Biochemist: The target is an MPN domain-containing protein from Paenibacillus, possibly just one domain of it: MIRISKQAYREMIAYCIQQQPHEACGFLSGYRGDSSVSDRIDRFIPVSNRSPRPENHFDMDPREVVSVLYQLETSGAILLGIAHSHPQAPPVPSGEDLLTAWHRTATHWIVSLQGSVPLAKVYRYAALDDGTVAWSGIPMIVED

The starting minibinder is: MKTFEEFLVEFYRELIAARYDPGSGDFDPDDEYEELKEAAKDFDDREIFLRIFRALMQIVPPR

The two are predicted to dock like this:
Amino acid sequence: MIRISKQAYREMIAYCIQQQPHEACGFLSGYRGDSSVSDRIDRFIPVSNRSPRPENHFDMDPREVVSVLYQLETSGAILLGIAHSHPQAPPVPSGEDLLTAWHRTATHWIVSLQGSVPLAKVYRYAALDDGTVAWSGIPMIVED
Amino acid sequence: MKTFEEFLVEFYRELIAARYDPGSGDFDPDDEYEELKEAAKDFDDREIFLRIFRALMQIVPPR
């Protein structure tokens, strides 16, 4: 399970809507939990999508990626998620999403705008011994 | 001379390119890491940049 603040959640959704018809992307940062409290995301940090086919692909701007990671290291916050949107597709990982994903250290958030109401799903990916990527859903709690 | 930030940006670009076309180049992330460590050895920010480099390595699936 992963927790996200209402402010970060709403900022993520708003940015995804604003970027249509292009896929939006960005980072979700916060602080690690302990044995009593799960990890909590309190910030969404948008990143420009530099894909040549941005309507159904995303490719985060490399300069912005490095800049965000530097900001997190200097502030003591940690990377807890990577988000992107599917303007015309369900909130399910594509094959290309799995191929390019940051596998081991982040949750993966997919915001579908296909329906009349945005729908976000959260996944964890794992590389298998045969080179394929498994994915599993993670419960999300939006909280103050 | 490149800054560590510029080196990391170029490394990330190459890492992404190698994932889209894995047979196309001589890119070796372990060699790039050793170059970064050597270039960074006397700089105050080196631990931050080495941590970022290691985070970027997690984009490339393990062999």

Structural biologist: All structures and binding effects here are model predictions, so experiments might show something different.

Biochemist: How does a binder carrying V9->W and A55->M stack up against the starting sequence?

Structural biologist: Far behind on predicted binding, so both are dropped. V9, in the binder's first helix, sits against the target's P62, R63 and V66, while A55 makes no lasting contact. The variant cannot be placed reliably. Tryptophan may be too bulky there, but the methionine could also contribute.

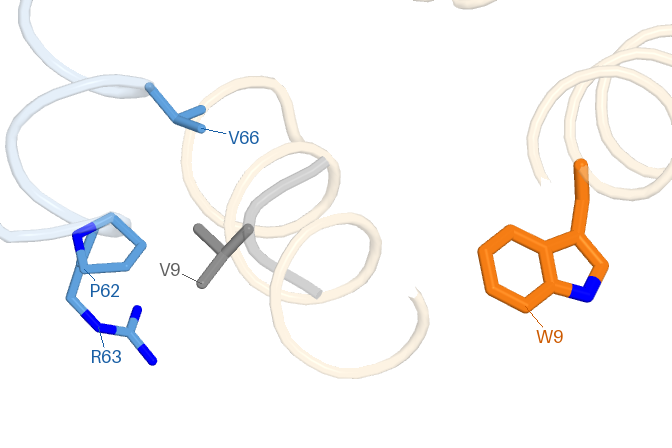
V9->W laid onto the starting pose beside P62, R63 and V66, with the old side chain gray, the new one orange and target residues blue. Each close-up shows one of several predicted models, with close polar atoms joined by dashes; the text counts only contacts that most of the models share.

Biochemist: How would R13->L with I59->L change the interaction with the target?

Structural biologist: It is predicted to strengthen it, and this becomes the parent sequence for the next step. Leucine 13 keeps arginine's contact with the target's P62, plausibly a better nonpolar match for a proline ring. In the third helix, residue 59 trades the target's W102 for H103. Neither mutation can be credited separately.

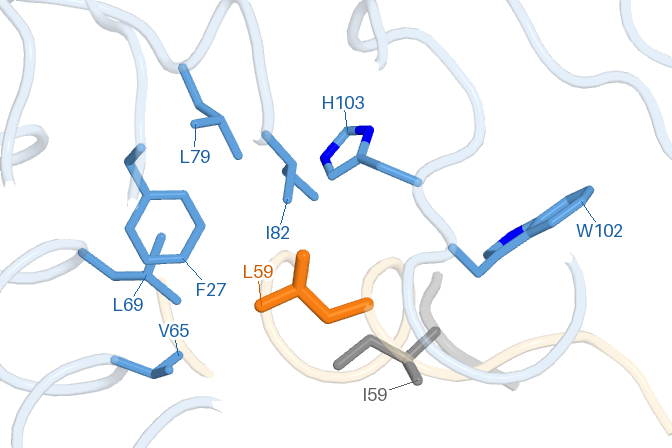
I59->L among target residues including L79, W102 and H103.

Biochemist: Do F27->V and V60->I weaken or strengthen the association?

Structural biologist: They weaken it in the model, so neither stays. Both are binder loop positions: F27 has no consistent contact with the target, and V60 only grazes its W102. The variant has no dependable pose, leaving the cause unclear.

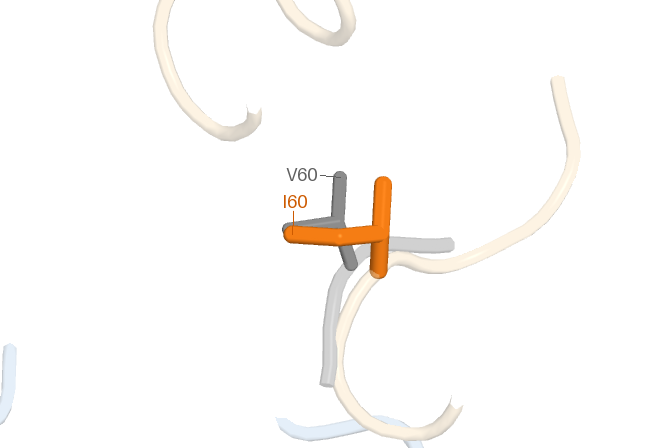
V60->I, with no target residue near enough to draw.

Biochemist: Where does Y20->D stand against the parent sequence?

Structural biologist: Roughly level in predicted binding, and it isn't adopted. Y20, in the first helix, only brushes the target's L99 and T100. Aspartate loses even that, which suggests the ring contributes little in this parent.

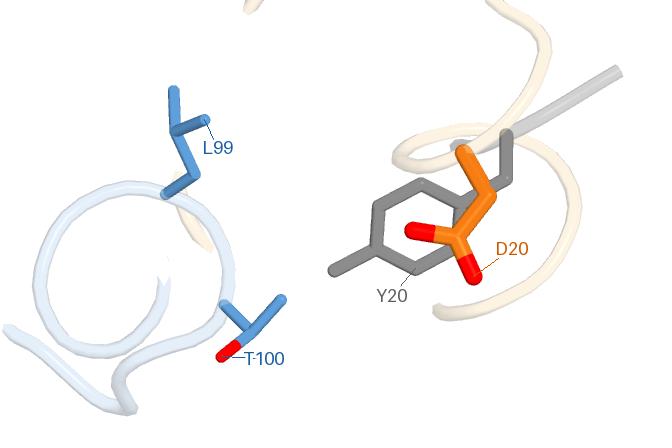
Y20->D near the target's L99 and T100.

Biochemist: What would Y12->L do to the interaction?

Structural biologist: Weaken it greatly, by prediction, so tyrosine stays. Y12 lies in the first helix against the target's P62 and V65, and with leucine no convincing complex emerges. A flat aromatic ring can cover a proline in a way that a shorter, branched side chain probably cannot.

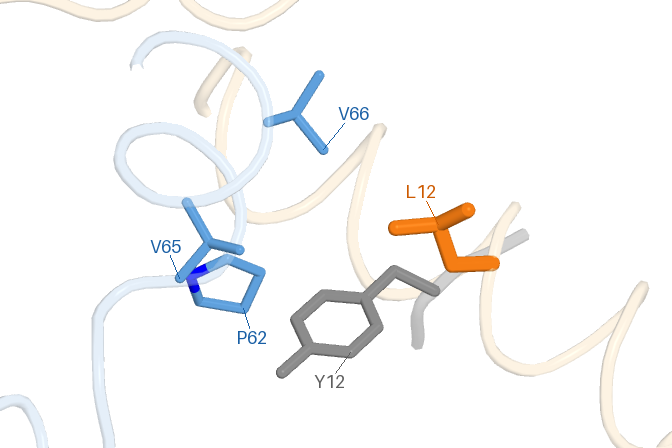
Y12->L laid onto the parent's pose, beside the target's P62, V65 and V66.

Biochemist: Is the association weaker or stronger with S24->P and V60->I?

Structural biologist: The computed association is weaker, and both are discarded. Loop residue 24 stays clear of the target either way, and isoleucine 60 skims the target's W102 just as valine does. The contacts don't explain the loss, though V60->I now appears in two losing pairs.

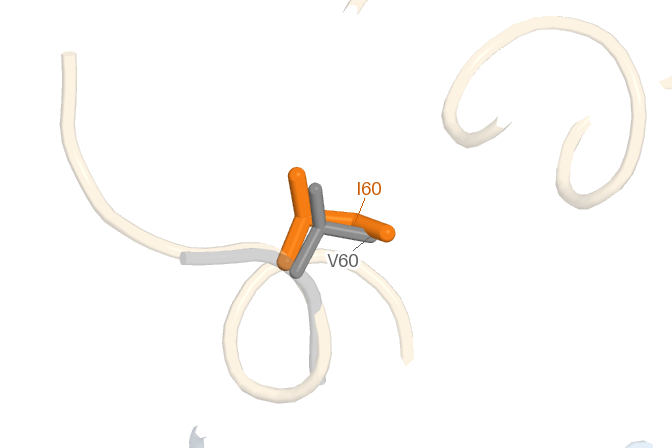
V60->I, with no target residue within drawing distance.

Biochemist: How does Y12->L together with D45->E compare with the parent sequence?

Structural biologist: Its predicted binding is far behind, so the parent stands. The ring over the target's P62 and V65 is gone again, and so is any trustworthy pose. D45, in a binder loop, lightly touches the target's Y70. Since Y12->L alone does comparable damage, we learn little about the glutamate.

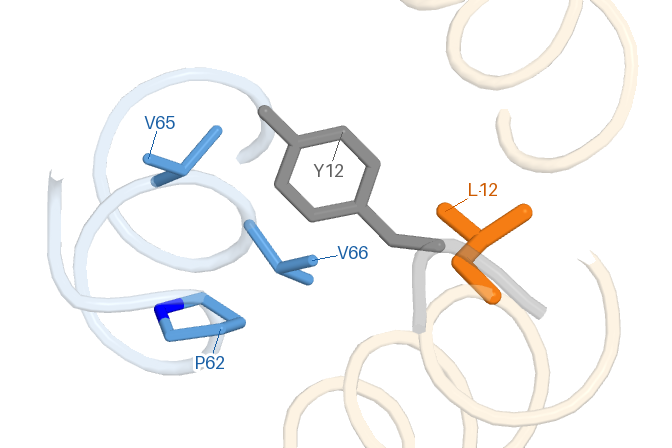
Y12->L overlaid on the parent's pose, with the target's P62, V65 and V66.

Biochemist: How would Y12->W affect the interaction?

Structural biologist: It is expected to weaken it, and isn't kept. Tryptophan still meets the target's P62 but loses V65. It fares better than leucine, suggesting that aromatic character helps, but the larger ring system seems a poorer fit than tyrosine.

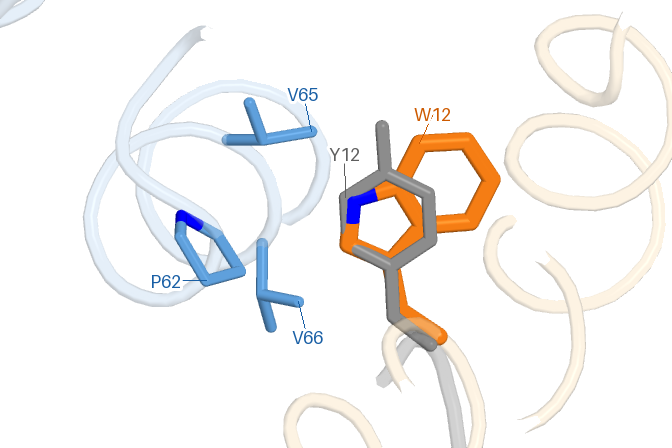
Y12->W next to the target's P62, V65 and V66.

Biochemist: Does pairing Y20->W with I52->K weaken or strengthen the association?

Structural biologist: It weakens it sharply in the prediction, and both are rejected. Y20 has only glancing contact with the target's L99 and T100, whereas I52, in the third helix, rests on its L69 and Y70. The variant finds no reliable placement. I suspect the charge on that hydrophobic patch, but this step doesn't isolate it.

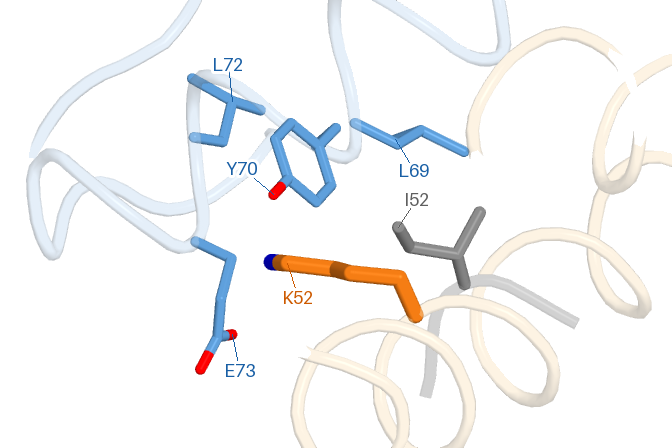
I52->K facing the target's L69, Y70, L72 and E73.

Biochemist: How does Y12->F measure up to the parent sequence?

Structural biologist: It falls behind on computed binding, so Y12 remains. Phenylalanine preserves the contacts with the target's P62 and V65, so those don't explain the drop. The missing hydroxyl presumably matters, although it has no steady hydrogen bond to the target in this parent.

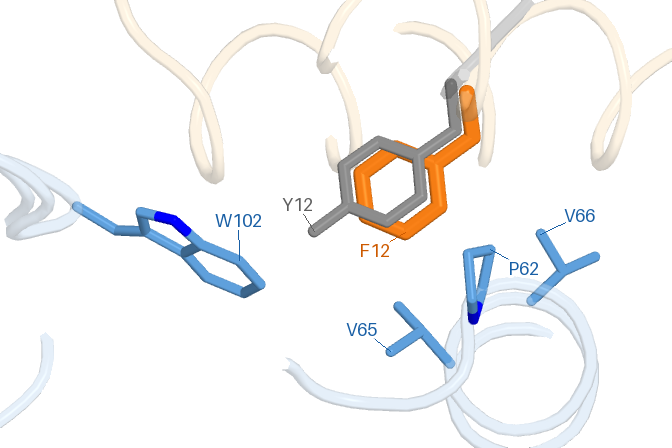
Y12->F with the target's P62, V65, V66 and W102.

Biochemist: How would R19->Y and F49->Y change the interaction?

Structural biologist: They are predicted to strengthen it, and both join the parent sequence. Residue 19, in the first helix, just grazes the target's L99 before and after. In the third helix, F49 has no persistent contact in the parent, while tyrosine settles against the target's Y70. That ring-to-ring contact is a plausible reason, but the gain belongs to the pair.

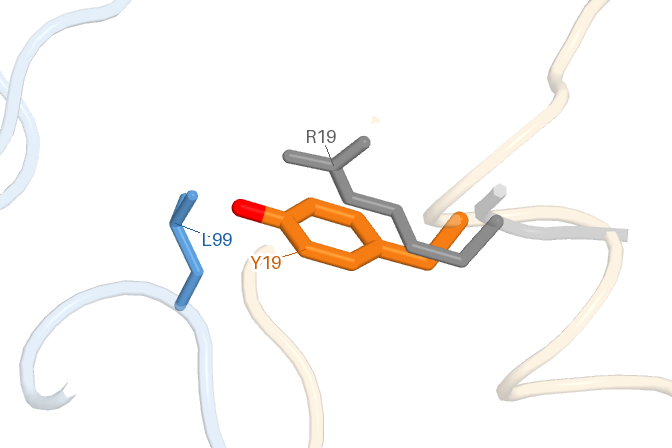
R19->Y near the target's L99.

Biochemist: Does L13->E loosen or tighten the association?

Structural biologist: Neither, as modelled, so leucine stays. Glutamate keeps the contact with the target's P62 and adds a salt bridge to its R50, while the binder's P61 picks up the target's A101. The cost of taking water away from those charges may cancel what the bridge offers.

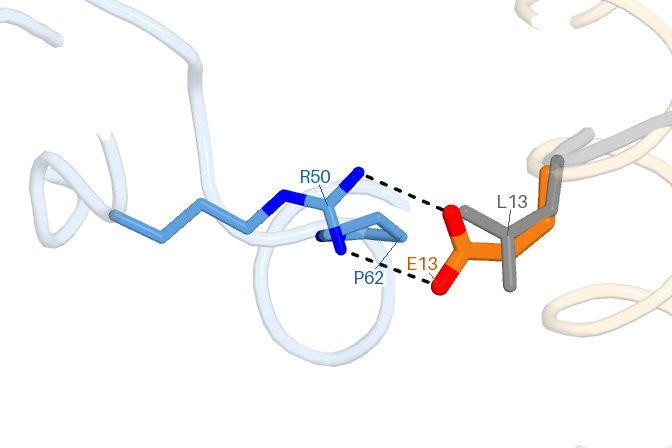
L13->E beside the target's R50 and P62.

Biochemist: How does Q58->D with P61->L stack up against the parent sequence?

Structural biologist: Behind it in predicted binding, so neither is retained. Q58, in the third helix, lies against the target's H103 and hydrogen-bonds to it; aspartate instead has a backbone hydrogen bond with the target's R104. Loop residue P61 rests on the target's W102, whereas leucine only brushes R104.

The binder's L59 and P62 also lose the target's H103 and W102, respectively. New hydrogen bonds from the binder's Y12 and Y19 apparently don't make up for the disturbed tail.

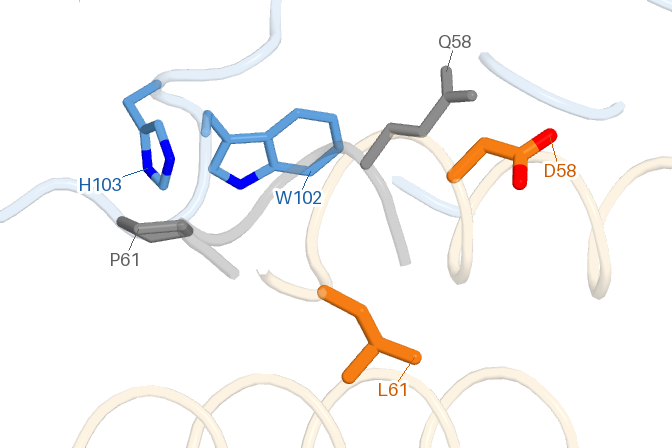
Q58->D and P61->L near the target's W102 and H103.

Biochemist: What would V9->A do to the interaction?

Structural biologist: Strengthen it, according to the model, and it is carried forward. Alanine keeps the target's P62 and R63 but gives up V66. The binder's E5 now reaches that valine as its L56 leaves it, and its L59 gains the target's F27. A small side chain may let the helix seat more comfortably, consistent with the poor showing of the tryptophan-containing pair.

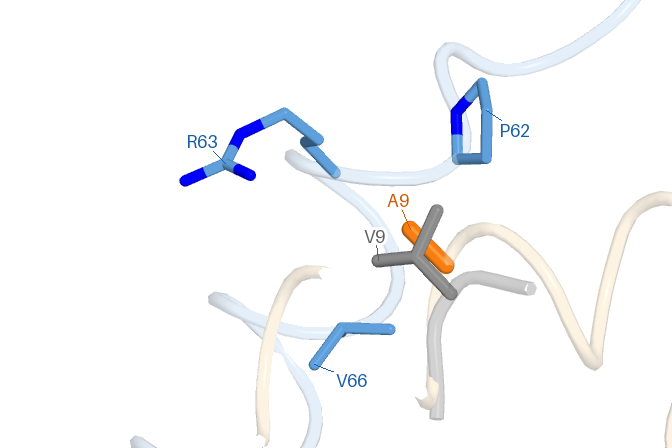
V9->A against the target's P62, R63 and V66.

Biochemist: Do L13->E and M57->Y together weaken or strengthen the association?

Structural biologist: They weaken the predicted association severely, and both are dropped. E13 again touches the target's P62 and pairs with its R50, while residue 57 engages the target in neither form. The binder's Y12 and Y20 gain hydrogen bonds, but its A55, Q58 and L59 lose the target's L69, H103 and F27, respectively. M57->Y may be unsettling the third helix, since L13->E was neutral alone, though in an earlier parent.

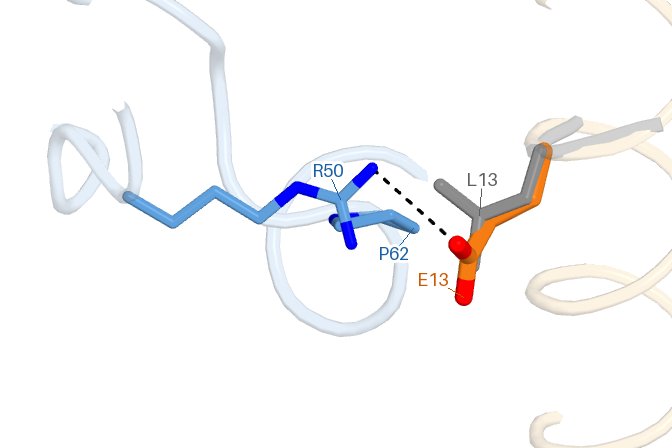
L13->E with the target's R50 and P62.

Biochemist: With A9 in place, how does Y12->L compare with the parent sequence?

Structural biologist: Far behind on modelled binding, so tyrosine is retained. Removing the ring from the target's P62 and V65 again leaves no credible pose. The mutations adopted in the meantime don't appear to ease the dependence on it.

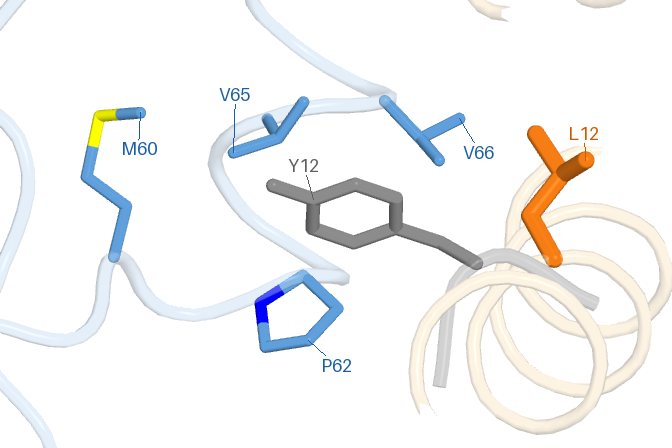
Y12->L laid onto the parent's pose, near the target's M60, P62, V65 and V66.

Biochemist: How would V60->I on its own change the interaction?

Structural biologist: It is predicted to weaken it markedly, so valine stays. A slight touch on the target's W102 gives way to a backbone hydrogen bond with its R104. The extra carbon may shift the binder's tail, though these contacts hardly explain so large a loss. It does make V60->I a likely contributor in both earlier pairs.

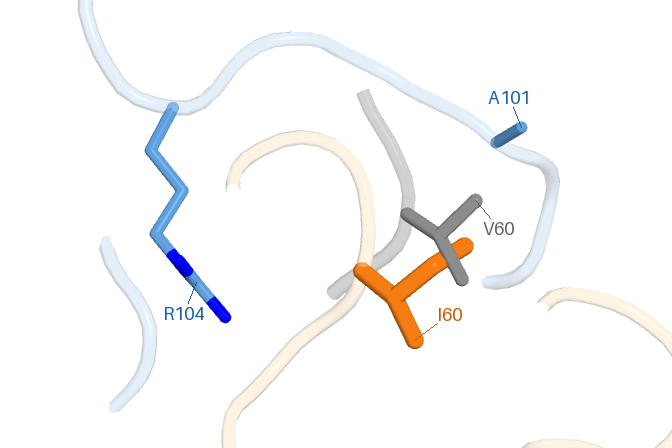
V60->I near the target's A101 and R104.

Biochemist: Does D45->E alone weaken or strengthen the association?

Structural biologist: It strengthens it in the prediction and enters the parent sequence. Aspartate scarcely reaches the target's Y70, while glutamate, one carbon longer, hydrogen-bonds to it. Elsewhere, the binder's Y12 gains a hydrogen bond to the target's W102, Y20 gains one to the L99 backbone, and Y19 meets H103. The binder's Q58 and L59 release that histidine, and its P61 leaves W102. Y12->L may have masked any benefit earlier.

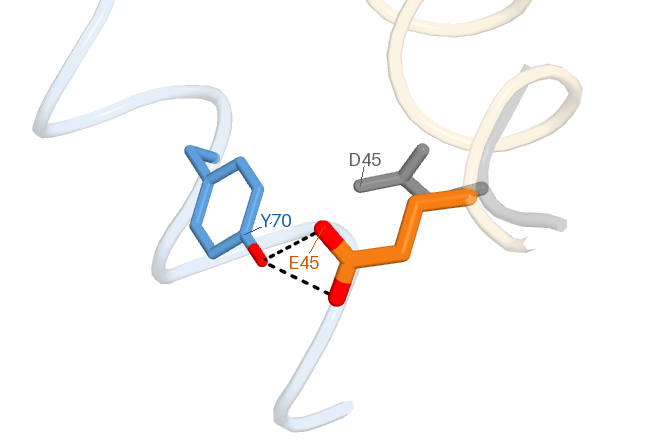
D45->E beside the target's Y70.

Biochemist: Where does D26->R stand relative to the parent sequence?

Structural biologist: Far behind in predicted binding, and it is discarded. Neither residue at this loop position holds a contact with the target. Yet the binder's Y12 loses its hydrogen bond to the target's W102, and its Y19 loses T100 and A101, despite new contacts from the binder's L56 and P62. Reversing the charge may disturb the loop and the helix before it, but that is an inference.

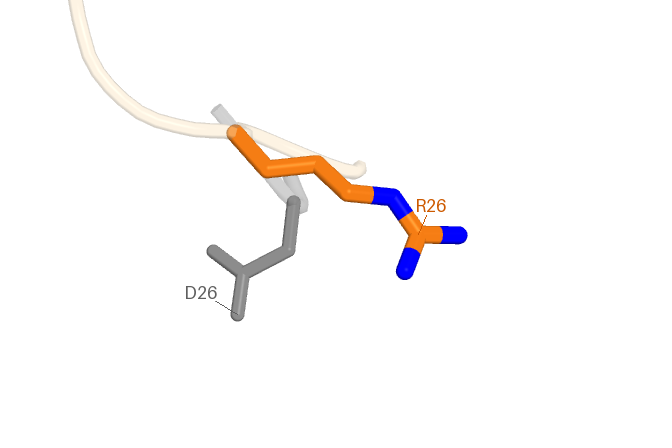
D26->R, with no target residue close enough to show.

Biochemist: Which design is best overall?

Structural biologist: The one carrying V9->A, R13->L, R19->Y, D45->E, F49->Y and I59->L. It has a confidently modelled interface and is predicted to bind far better than the start.

Its sequence is: MKTFEEFLAEFYLELIAAYYDPGSGDFDPDDEYEELKEAAKDFDEREIYLRIFRALMQLVPPR

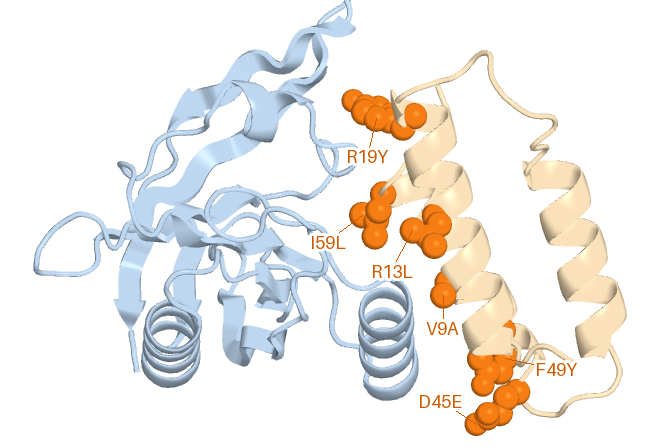
The final complex, with the target pale blue, the binder pale orange and side chains that differ from the start as orange spheres.

Biochemist: What does this target want from a binder?

Structural biologist: The predictions favor close, largely nonpolar packing along the target's helix from P62 to E73. On the binder's first helix, that means tyrosine at 12, covering the target's P62 and V65 and hydrogen-bonding to W102, with a small residue at 9. L8 and L13 add hydrophobic contact, although glutamate serves about equally at 13 in one parent. E6 pairs with the target's R63.

Farther along, the binder's I48, Y49, I52 and L56 cover the target's L69 and Y70, with a glutamate at 45 long enough to hydrogen-bond to Y70 and R51 pairing with the target's E73. The target's L99 to R104 loop is held by the binder's Y19 and Y20 and by its L59, V60 and P61. Several of these roles rest on modelled contacts or paired mutations alone.

The predictions argue against leucine, phenylalanine or tryptophan at binder position 12, isoleucine at 60 and arginine at 26. Less certainly, they disfavor bulk at 9, lysine at 52, tyrosine at 57 and replacing Q58 and P61 together. An added salt bridge or hydrogen bond is no guarantee of better predicted binding, and residues that never touch the target can still matter.